Designing a minibinder for universal stress protein F

The starting design is a 71-residue minibinder modelled against universal stress protein F from Alphaproteobacteria. Nothing was measured in a lab: every structure and every effect described here is a computer prediction.

Target sequence: MYKTIIFPIDVNSKHAWDKSFAAVIELVRASNAKLYLMTVIPNYGMNLVHQYFPKGWLEEMIKKVNVELNNIATKHLPDDIKIDYIVERGPIYQCIVDKAAELDADLIVMAAHRPELKDYLLGPNAAKVVRHAKTSVLIVRS

Starting binder: DDDDDGIRVRPVDDLGGDDDDDDDDDRNYVSVIIDIDDDSGDKDEYIIVAPSKAHLRFLIRVLKRLARRRR

Structure prediction before any mutation:
Amino acid sequence: MYKTIIFPIDVNSKHAWDKSFAAVIELVRASNAKLYLMTVIPNYGMNLVHQYFPKGWLEEMIKKVNVELNNIATKHLPDDIKIDYIVERGPIYQCIVDKAAELDADLIVMAAHRPELKDYLLGPNAAKVVRHAKTSVLIVRS
Amino acid sequence: DDDDDGIRVRPVDDLGGDDDDDDDDDRNYVSVIIDIDDDSGDKDEYIIVAPSKAHLRFLIRVLKRLARRRR
Repeated sequence: MYKTIIFPIDVNSKHAWDKSFAAVIELVRASNAKLYLMTVIPNYGMNLVHQYFPKGWLEEMIKKVNVELNNIATKHLPDDIKIDYIVERGPIYQCIVDKAAELDADLIVMAAHRPELKDYLLGPNAAKVVRHAKTSVLIVRS
Repeated sequence: DDDDDGIRVRPVDDLGGDDDDDDDDDRNYVSVIIDIDDDSGDKDEYIIVAPSKAHLRFLIRVLKRLARRRR
């Protein structure tokens, strides 16, 4: 059914990883899908900060984030599941939707925390991904 | 027939829709919430939004299989 799955995660928030990685593993095996582990570095405040940082700092940060994605995948995925990594910069939901279109993905799997505020079913990025993506979307909440 | 072992499928009334709206959303997507009770008393919750009922049924089947393996 699915051929290409994008799995965006926040590398600093492992709260729901046990459930979301388990779902992703089952989906990849049920469909023989190609899997992309993705994270987005938000641009919030970055334009101001660039003035004060050494040249090339962004490239070094992206390299470190790619290493961290590989460490996470090695820890949480079986060796027989092949995975590629995506690091993007920008508004989180837009990067996810745009990358899904670029790769012709057909499923996005996202973990979401339960909002501490009542009345919200989804956080703002998940809600925007659901609204704007042309793929199936699976939200794993914990 | 008795395979409701803590697996519930319910409709989604509002995905956090923004009512300022120009809601030009003319997609025929389907959405449901899947609630699965585990044996420890915790609840797993999944939200599916899919472009067809066939995609929805596939995802529900996979999640039900996942839930049975983890029991």

The binder's third strand pairs with a target strand, with Glu45, Ile47 and Val49 making backbone hydrogen bonds to the target's Arg141, Ile139 and Val137. The binder's helix lies across the target's first residues and the helix bearing Glu26 and Leu27. Each round alters the reference, the best design so far, which is initially the starting design. Changed residues always belong to the binder.

Round 1. What happens with Glu45 to Gly in the pairing strand and Leu59 to Phe in the helix?

Result: The pair is expected to hurt and is dropped. Gly45 keeps the backbone bond but loses the salt bridges to the target's Arg114 and Arg141, along with packing on Arg141. Phe59 reaches beyond the target's Tyr2 to Leu27, Leu107, Ser136 and Leu138, while binder Pro51 leaves Ser136. Glycine's flexibility or the ring's bulk could be responsible.

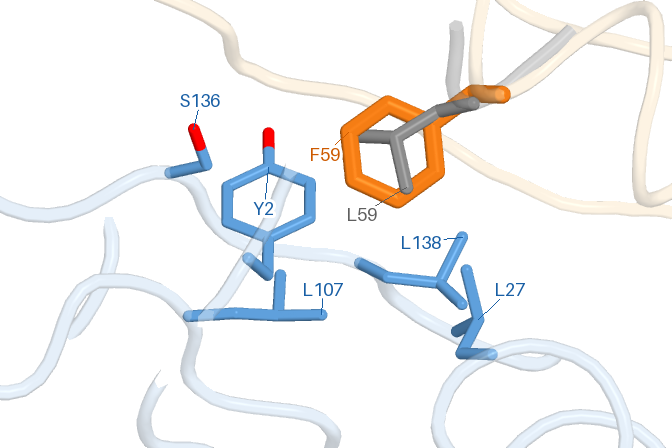
Leu59 to Phe, with the old side chain gray, the new one orange, and target Tyr2, Leu27, Leu107, Ser136 and Leu138 blue. Only one of the repeated predictions is pictured each time, with dashes for its possible hydrogen bonds; some don't hold up in repeat predictions, and the text doesn't count them.

Round 2. How do Asp44 to Ser and Glu45 to Lys, neighbors in that strand, fare?

Result: No real difference is predicted, so the reference stays. Ser44 trades a salt bridge with the target's Lys19 for a hydrogen bond. Lys45 gives up both arginine salt bridges but keeps its backbone bond and packing with Arg141. These charge pairs appear dispensable.

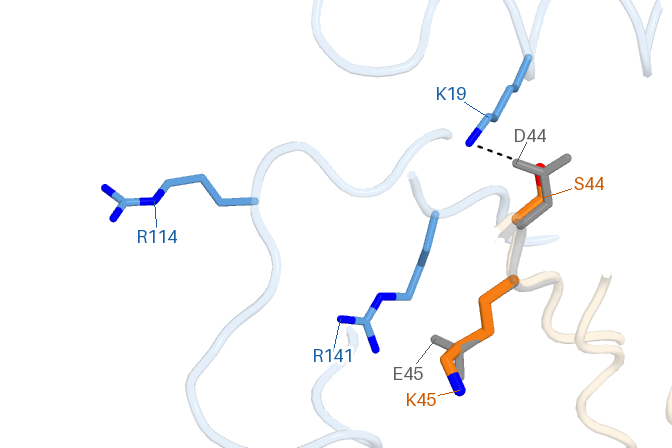
Asp44 to Ser and Glu45 to Lys, with target Lys19, Arg114 and Arg141.

Round 3. What about Tyr46 to Asp and Val49 to Thr, also in the strand?

Result: This is expected to hurt badly and is discarded. In the reference, Tyr46 rests on the target's Leu138 and Val140, and Val49 on Val130. The variant cannot be placed reliably, but polar groups plausibly suit these greasy surfaces poorly.

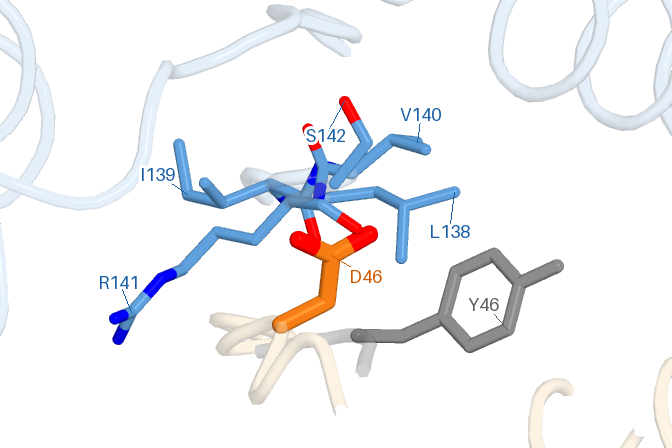
Tyr46 to Asp, laid onto the reference pose, with target residues Leu138 through Ser142.

Round 4. What follows from Tyr29 to His in a loop and His55 to Lys in the helix?

Result: The prediction holds level, and neither is kept. His29 still lies against the target's Lys134, but its hydrogen bond moves from that residue's backbone to Thr135's. Lys55 stays on the target's Tyr2 and exchanges packing on Met1 for a bond to its backbone.

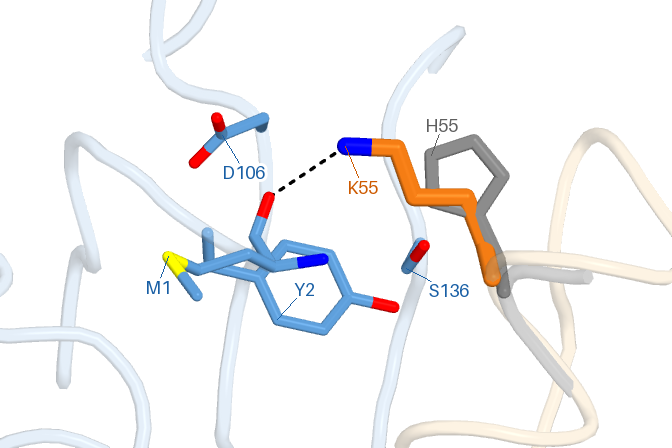
His55 to Lys, with target Met1, Tyr2, Asp106 and Ser136.

Round 5. What do Asp14 to Ile in a loop and Ile47 to Met in the strand do?

Result: They are expected to make little difference and are left behind. Asp14 only grazed the target's Leu121, whereas Ile14 settles on Val130. Met47 loses contact with Arg141 but still covers Leu121, Leu122 and Ile139, as suits another hydrophobic side chain.

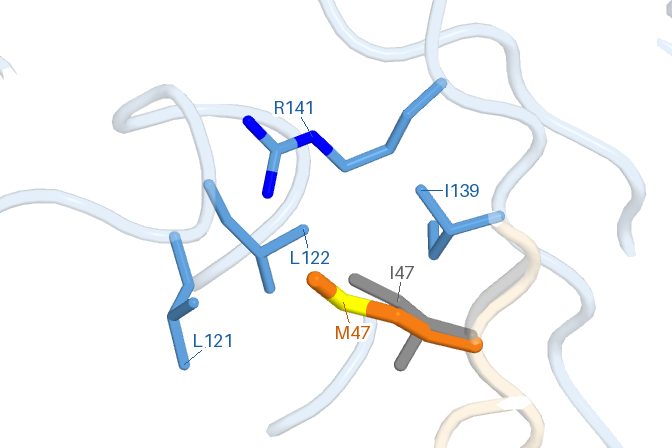
Ile47 to Met, with target Leu121, Leu122, Ile139 and Arg141.

Round 6. And Ile48 to Ala in the strand, with Arg69 to Ser in the helix?

Result: The expected effect is neutral, and the reference stands. Position 48 only brushes the target's Val137 and Leu138 with either side chain. Ser69 forfeits the salt bridge to Glu26, which suggests that it contributes little.

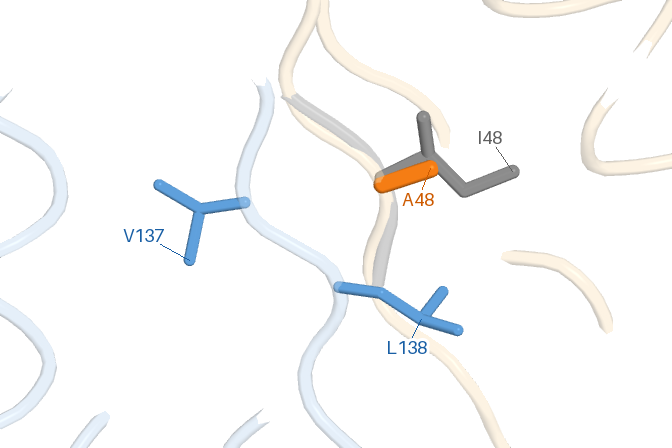
Ile48 to Ala, with target Val137 and Leu138.

Round 7. How does Ile47 to Val with Arg69 to Asn compare?

Result: It comes out about even in the prediction and is not adopted. The shorter Val47 retains its backbone bond and packing with the target's Ile139 but withdraws from Leu121, Leu122 and Arg141. Asn69 hardly reaches Glu26. The lost contacts carry no evident cost.

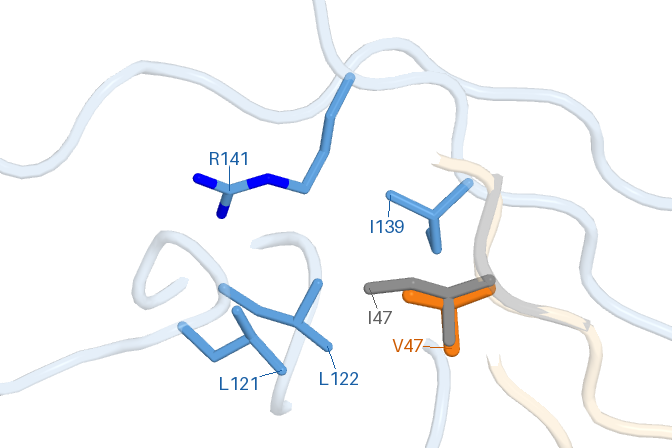
Ile47 to Val, with target Leu121, Leu122, Ile139 and Arg141.

Round 8. What comes of Asp22 to Val in a loop and Arg69 to His?

Result: Neither help nor harm is expected, so the reference remains. Position 22 has no lasting contact before or after. His69 replaces the salt bridge to the target's Glu26 with a hydrogen bond, again suggesting that a positive charge is optional here.

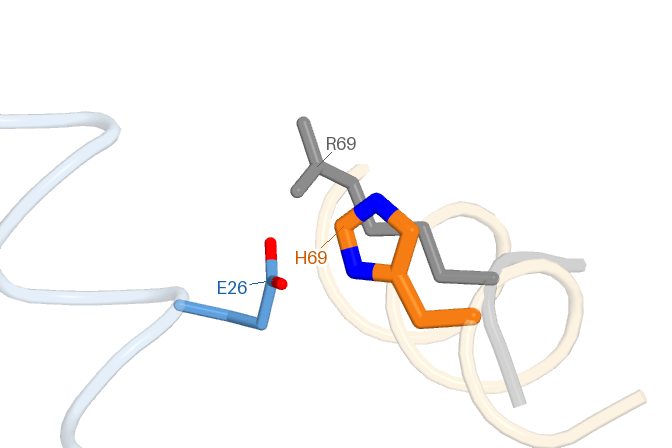
Arg69 to His, with target Glu26.

Round 9. What is the effect of Val49 to Pro in the strand and Ala54 to Glu in the helix?

Result: A large loss is expected, and both are discarded. The variant has no dependable modelled position. Proline lacks a backbone NH and may disrupt the pairing that Val49 made with the target's Val137. Ala54 only skimmed Met1, though a role for Glu54 cannot be excluded.

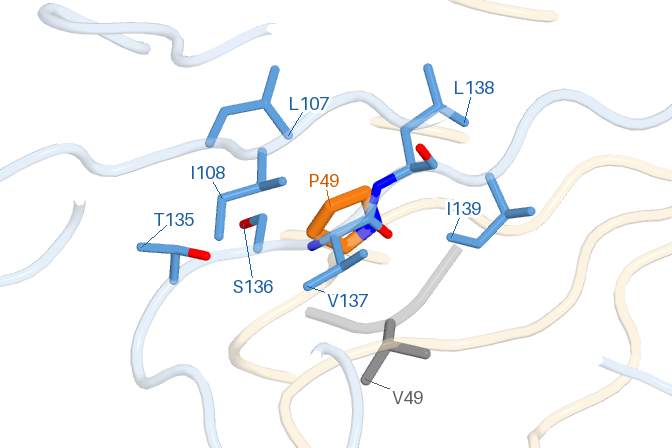
Val49 to Pro, laid onto the reference pose, with target Leu107, Ile108 and Thr135 through Ile139.

Round 10. How do Arg27 to Ile in a loop and Tyr46 to Met turn out?

Result: Together they are expected to hurt, so neither stays. Position 27 makes no stable contact in either form. Met46 keeps the target's Val140 but loses Leu138, which the broad ring covered. That loss may contribute, but it is not tested alone.

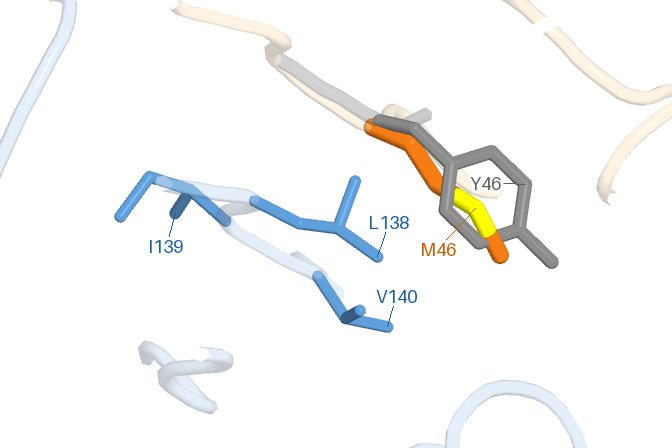
Tyr46 to Met, with target Leu138, Ile139 and Val140.

Round 11. What if Glu45 to Arg accompanies Ile47 to Val?

Result: Predicted binding is much the same, and the reference holds. Arg45 loses the salt bridges and puts positive charge beside the target's Arg141, yet the backbone bond survives. Val47 this time reaches Leu121 and Leu122 as well as Ile139, so its packing appears adaptable.

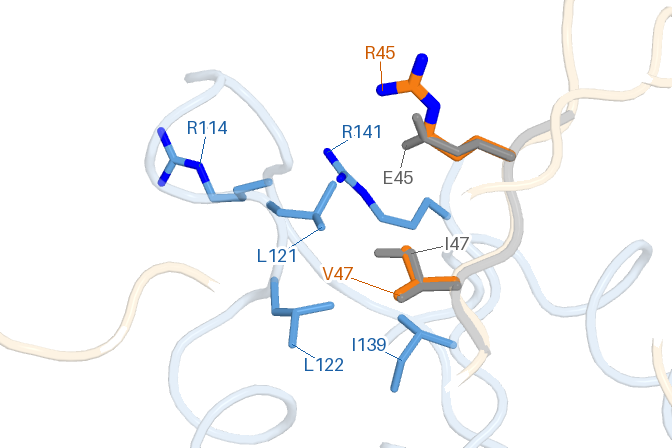
Glu45 to Arg and Ile47 to Val, with target Arg114, Leu121, Leu122, Ile139 and Arg141.

Round 12. And Glu45 to Arg with Val62 to Thr in the helix?

Result: No clear shift is expected, and the pair is set aside. Arg45 again keeps its backbone bond to the target's Arg141 despite their like charges. Thr62, similar in shape to valine, preserves the contacts with Glu26 and Leu27.

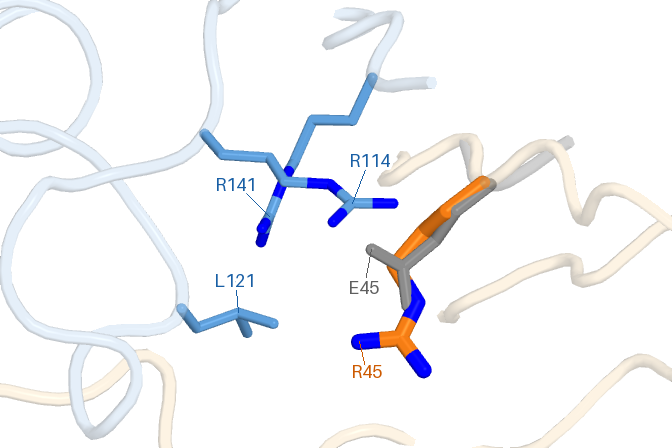
Glu45 to Arg, with target Arg114, Leu121 and Arg141.

Round 13. What happens with Leu15 to Trp in a loop and Tyr46 to Leu?

Result: The predicted balance is unchanged, as is the reference. Trp15 spreads from the target's Leu121 onto Leu122 and Val130 and adds a backbone bond with Leu121. Leu46, like Met46, holds Val140 but loses Leu138. Either the added packing compensates, or that loss matters little.

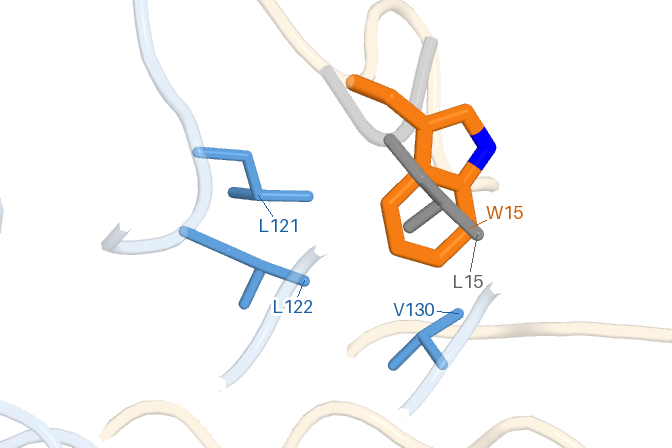
Leu15 to Trp, with target Leu121, Leu122 and Val130.

Round 14. How do Glu45 to Gln and His55 to Lys fare?

Result: They are expected to help, and both enter the reference. Gln45 swaps the salt bridges for packing on the target's Arg114 and a hydrogen bond to Arg141, keeping its packing and backbone bond there. Lys55 again bonds to the Met1 backbone, while binder Leu59 gains Leu27 and Leu107. Those helix contacts also appeared in the neutral round 4, which hints at Gln45 without isolating it.

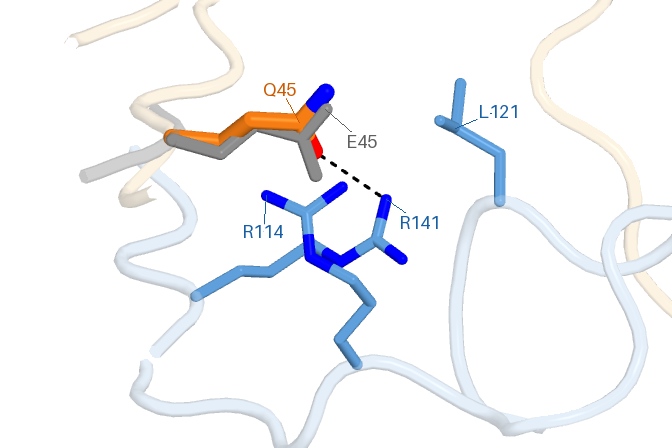
Glu45 to Gln, with target Arg114, Leu121 and Arg141.

Round 15. What do Tyr29 to Phe and, in the pairing strand, Asp42 to Glu do?

Result: Little is expected to change against the new reference, so neither is retained. Lacking a hydroxyl, Phe29 loses the bond to the target's Lys134 backbone but still rests on that residue. The longer Glu42 forms a salt bridge with Lys19 where Asp42 had no regular contact, with no net benefit.

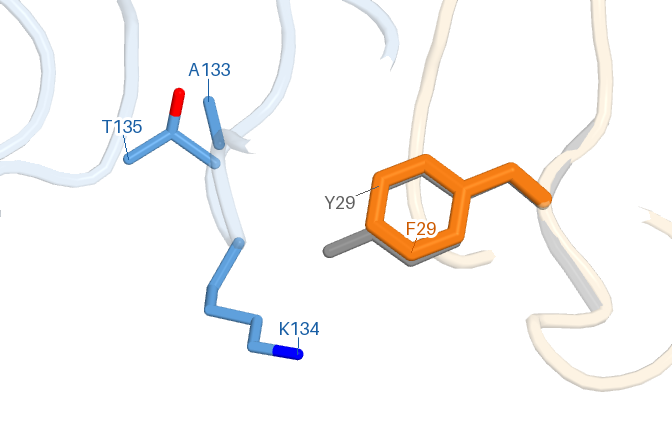
Tyr29 to Phe, with target Ala133, Lys134 and Thr135.

Round 16. What about Gly16 to Leu in a loop and Asp38 to Tyr in the second strand?

Result: The pair is expected to help and becomes the reference. Gly16 scarcely met the target's Ala127, whereas Leu16 lies against Ala127, Val130 and Arg131. Binder Arg27 now meets Ala133 and Lys134 and bonds to the Thr135 backbone, while Tyr29 leaves Lys134. Position 38 has no consistent contact either way, so the new hydrophobic cover is the likelier cause, though it is not tested alone.

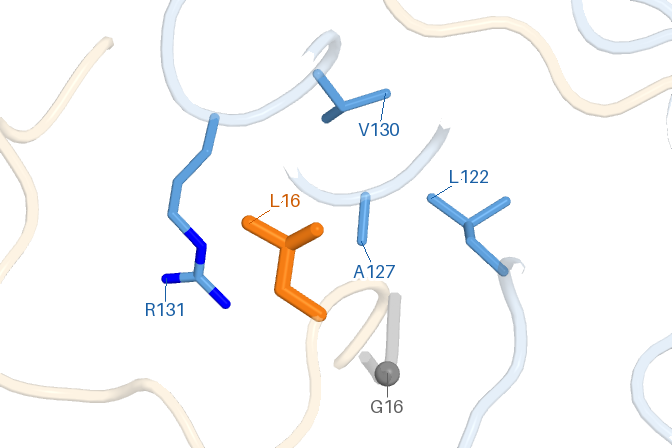
Gly16 to Leu, with target Leu122, Ala127, Val130 and Arg131.

The best design carries Gly16 to Leu, Asp38 to Tyr, Glu45 to Gln and His55 to Lys. It is predicted to bind far better than the start, with a confidently modelled interface.

Final binder: DDDDDGIRVRPVDDLLGDDDDDDDDDRNYVSVIIDIDYDSGDKDQYIIVAPSKAKLRFLIRVLKRLARRRR

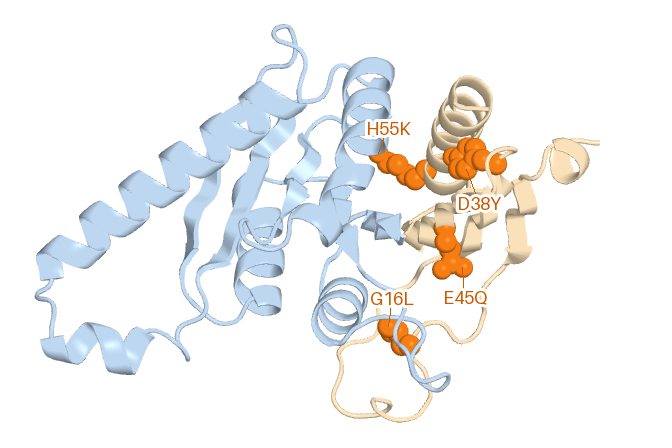
The final complex, with the target pale blue, the binder pale orange and the changed side chains as orange spheres.

What does this target want from a binder? The predictions favor an unbroken strand, with binder positions 45, 47 and 49 paired to the target's Arg141, Ile139 and Val137. They favor Gln at 45, a broad hydrophobic side chain such as Tyr at 46, Ile, Val or Met at 47, and Val at 49. In the binder's helix, the favored design has Lys55 at the target's N-terminus and hydrophobic residues at 58, 59, 62, 63 and 66, although Thr62 is tolerated. Loop leucines at 15 and 16 cover the target's Leu121, Leu122 and Val130.

Salt bridges from positions 44, 45 and 69 appear optional. The predictions argue most strongly against Asp46 with Thr49 and Pro49 with Glu54, and also against Gly45 with Phe59 and Ile27 with Met46. Since all changes came in pairs, these preferences for individual residues remain inferences.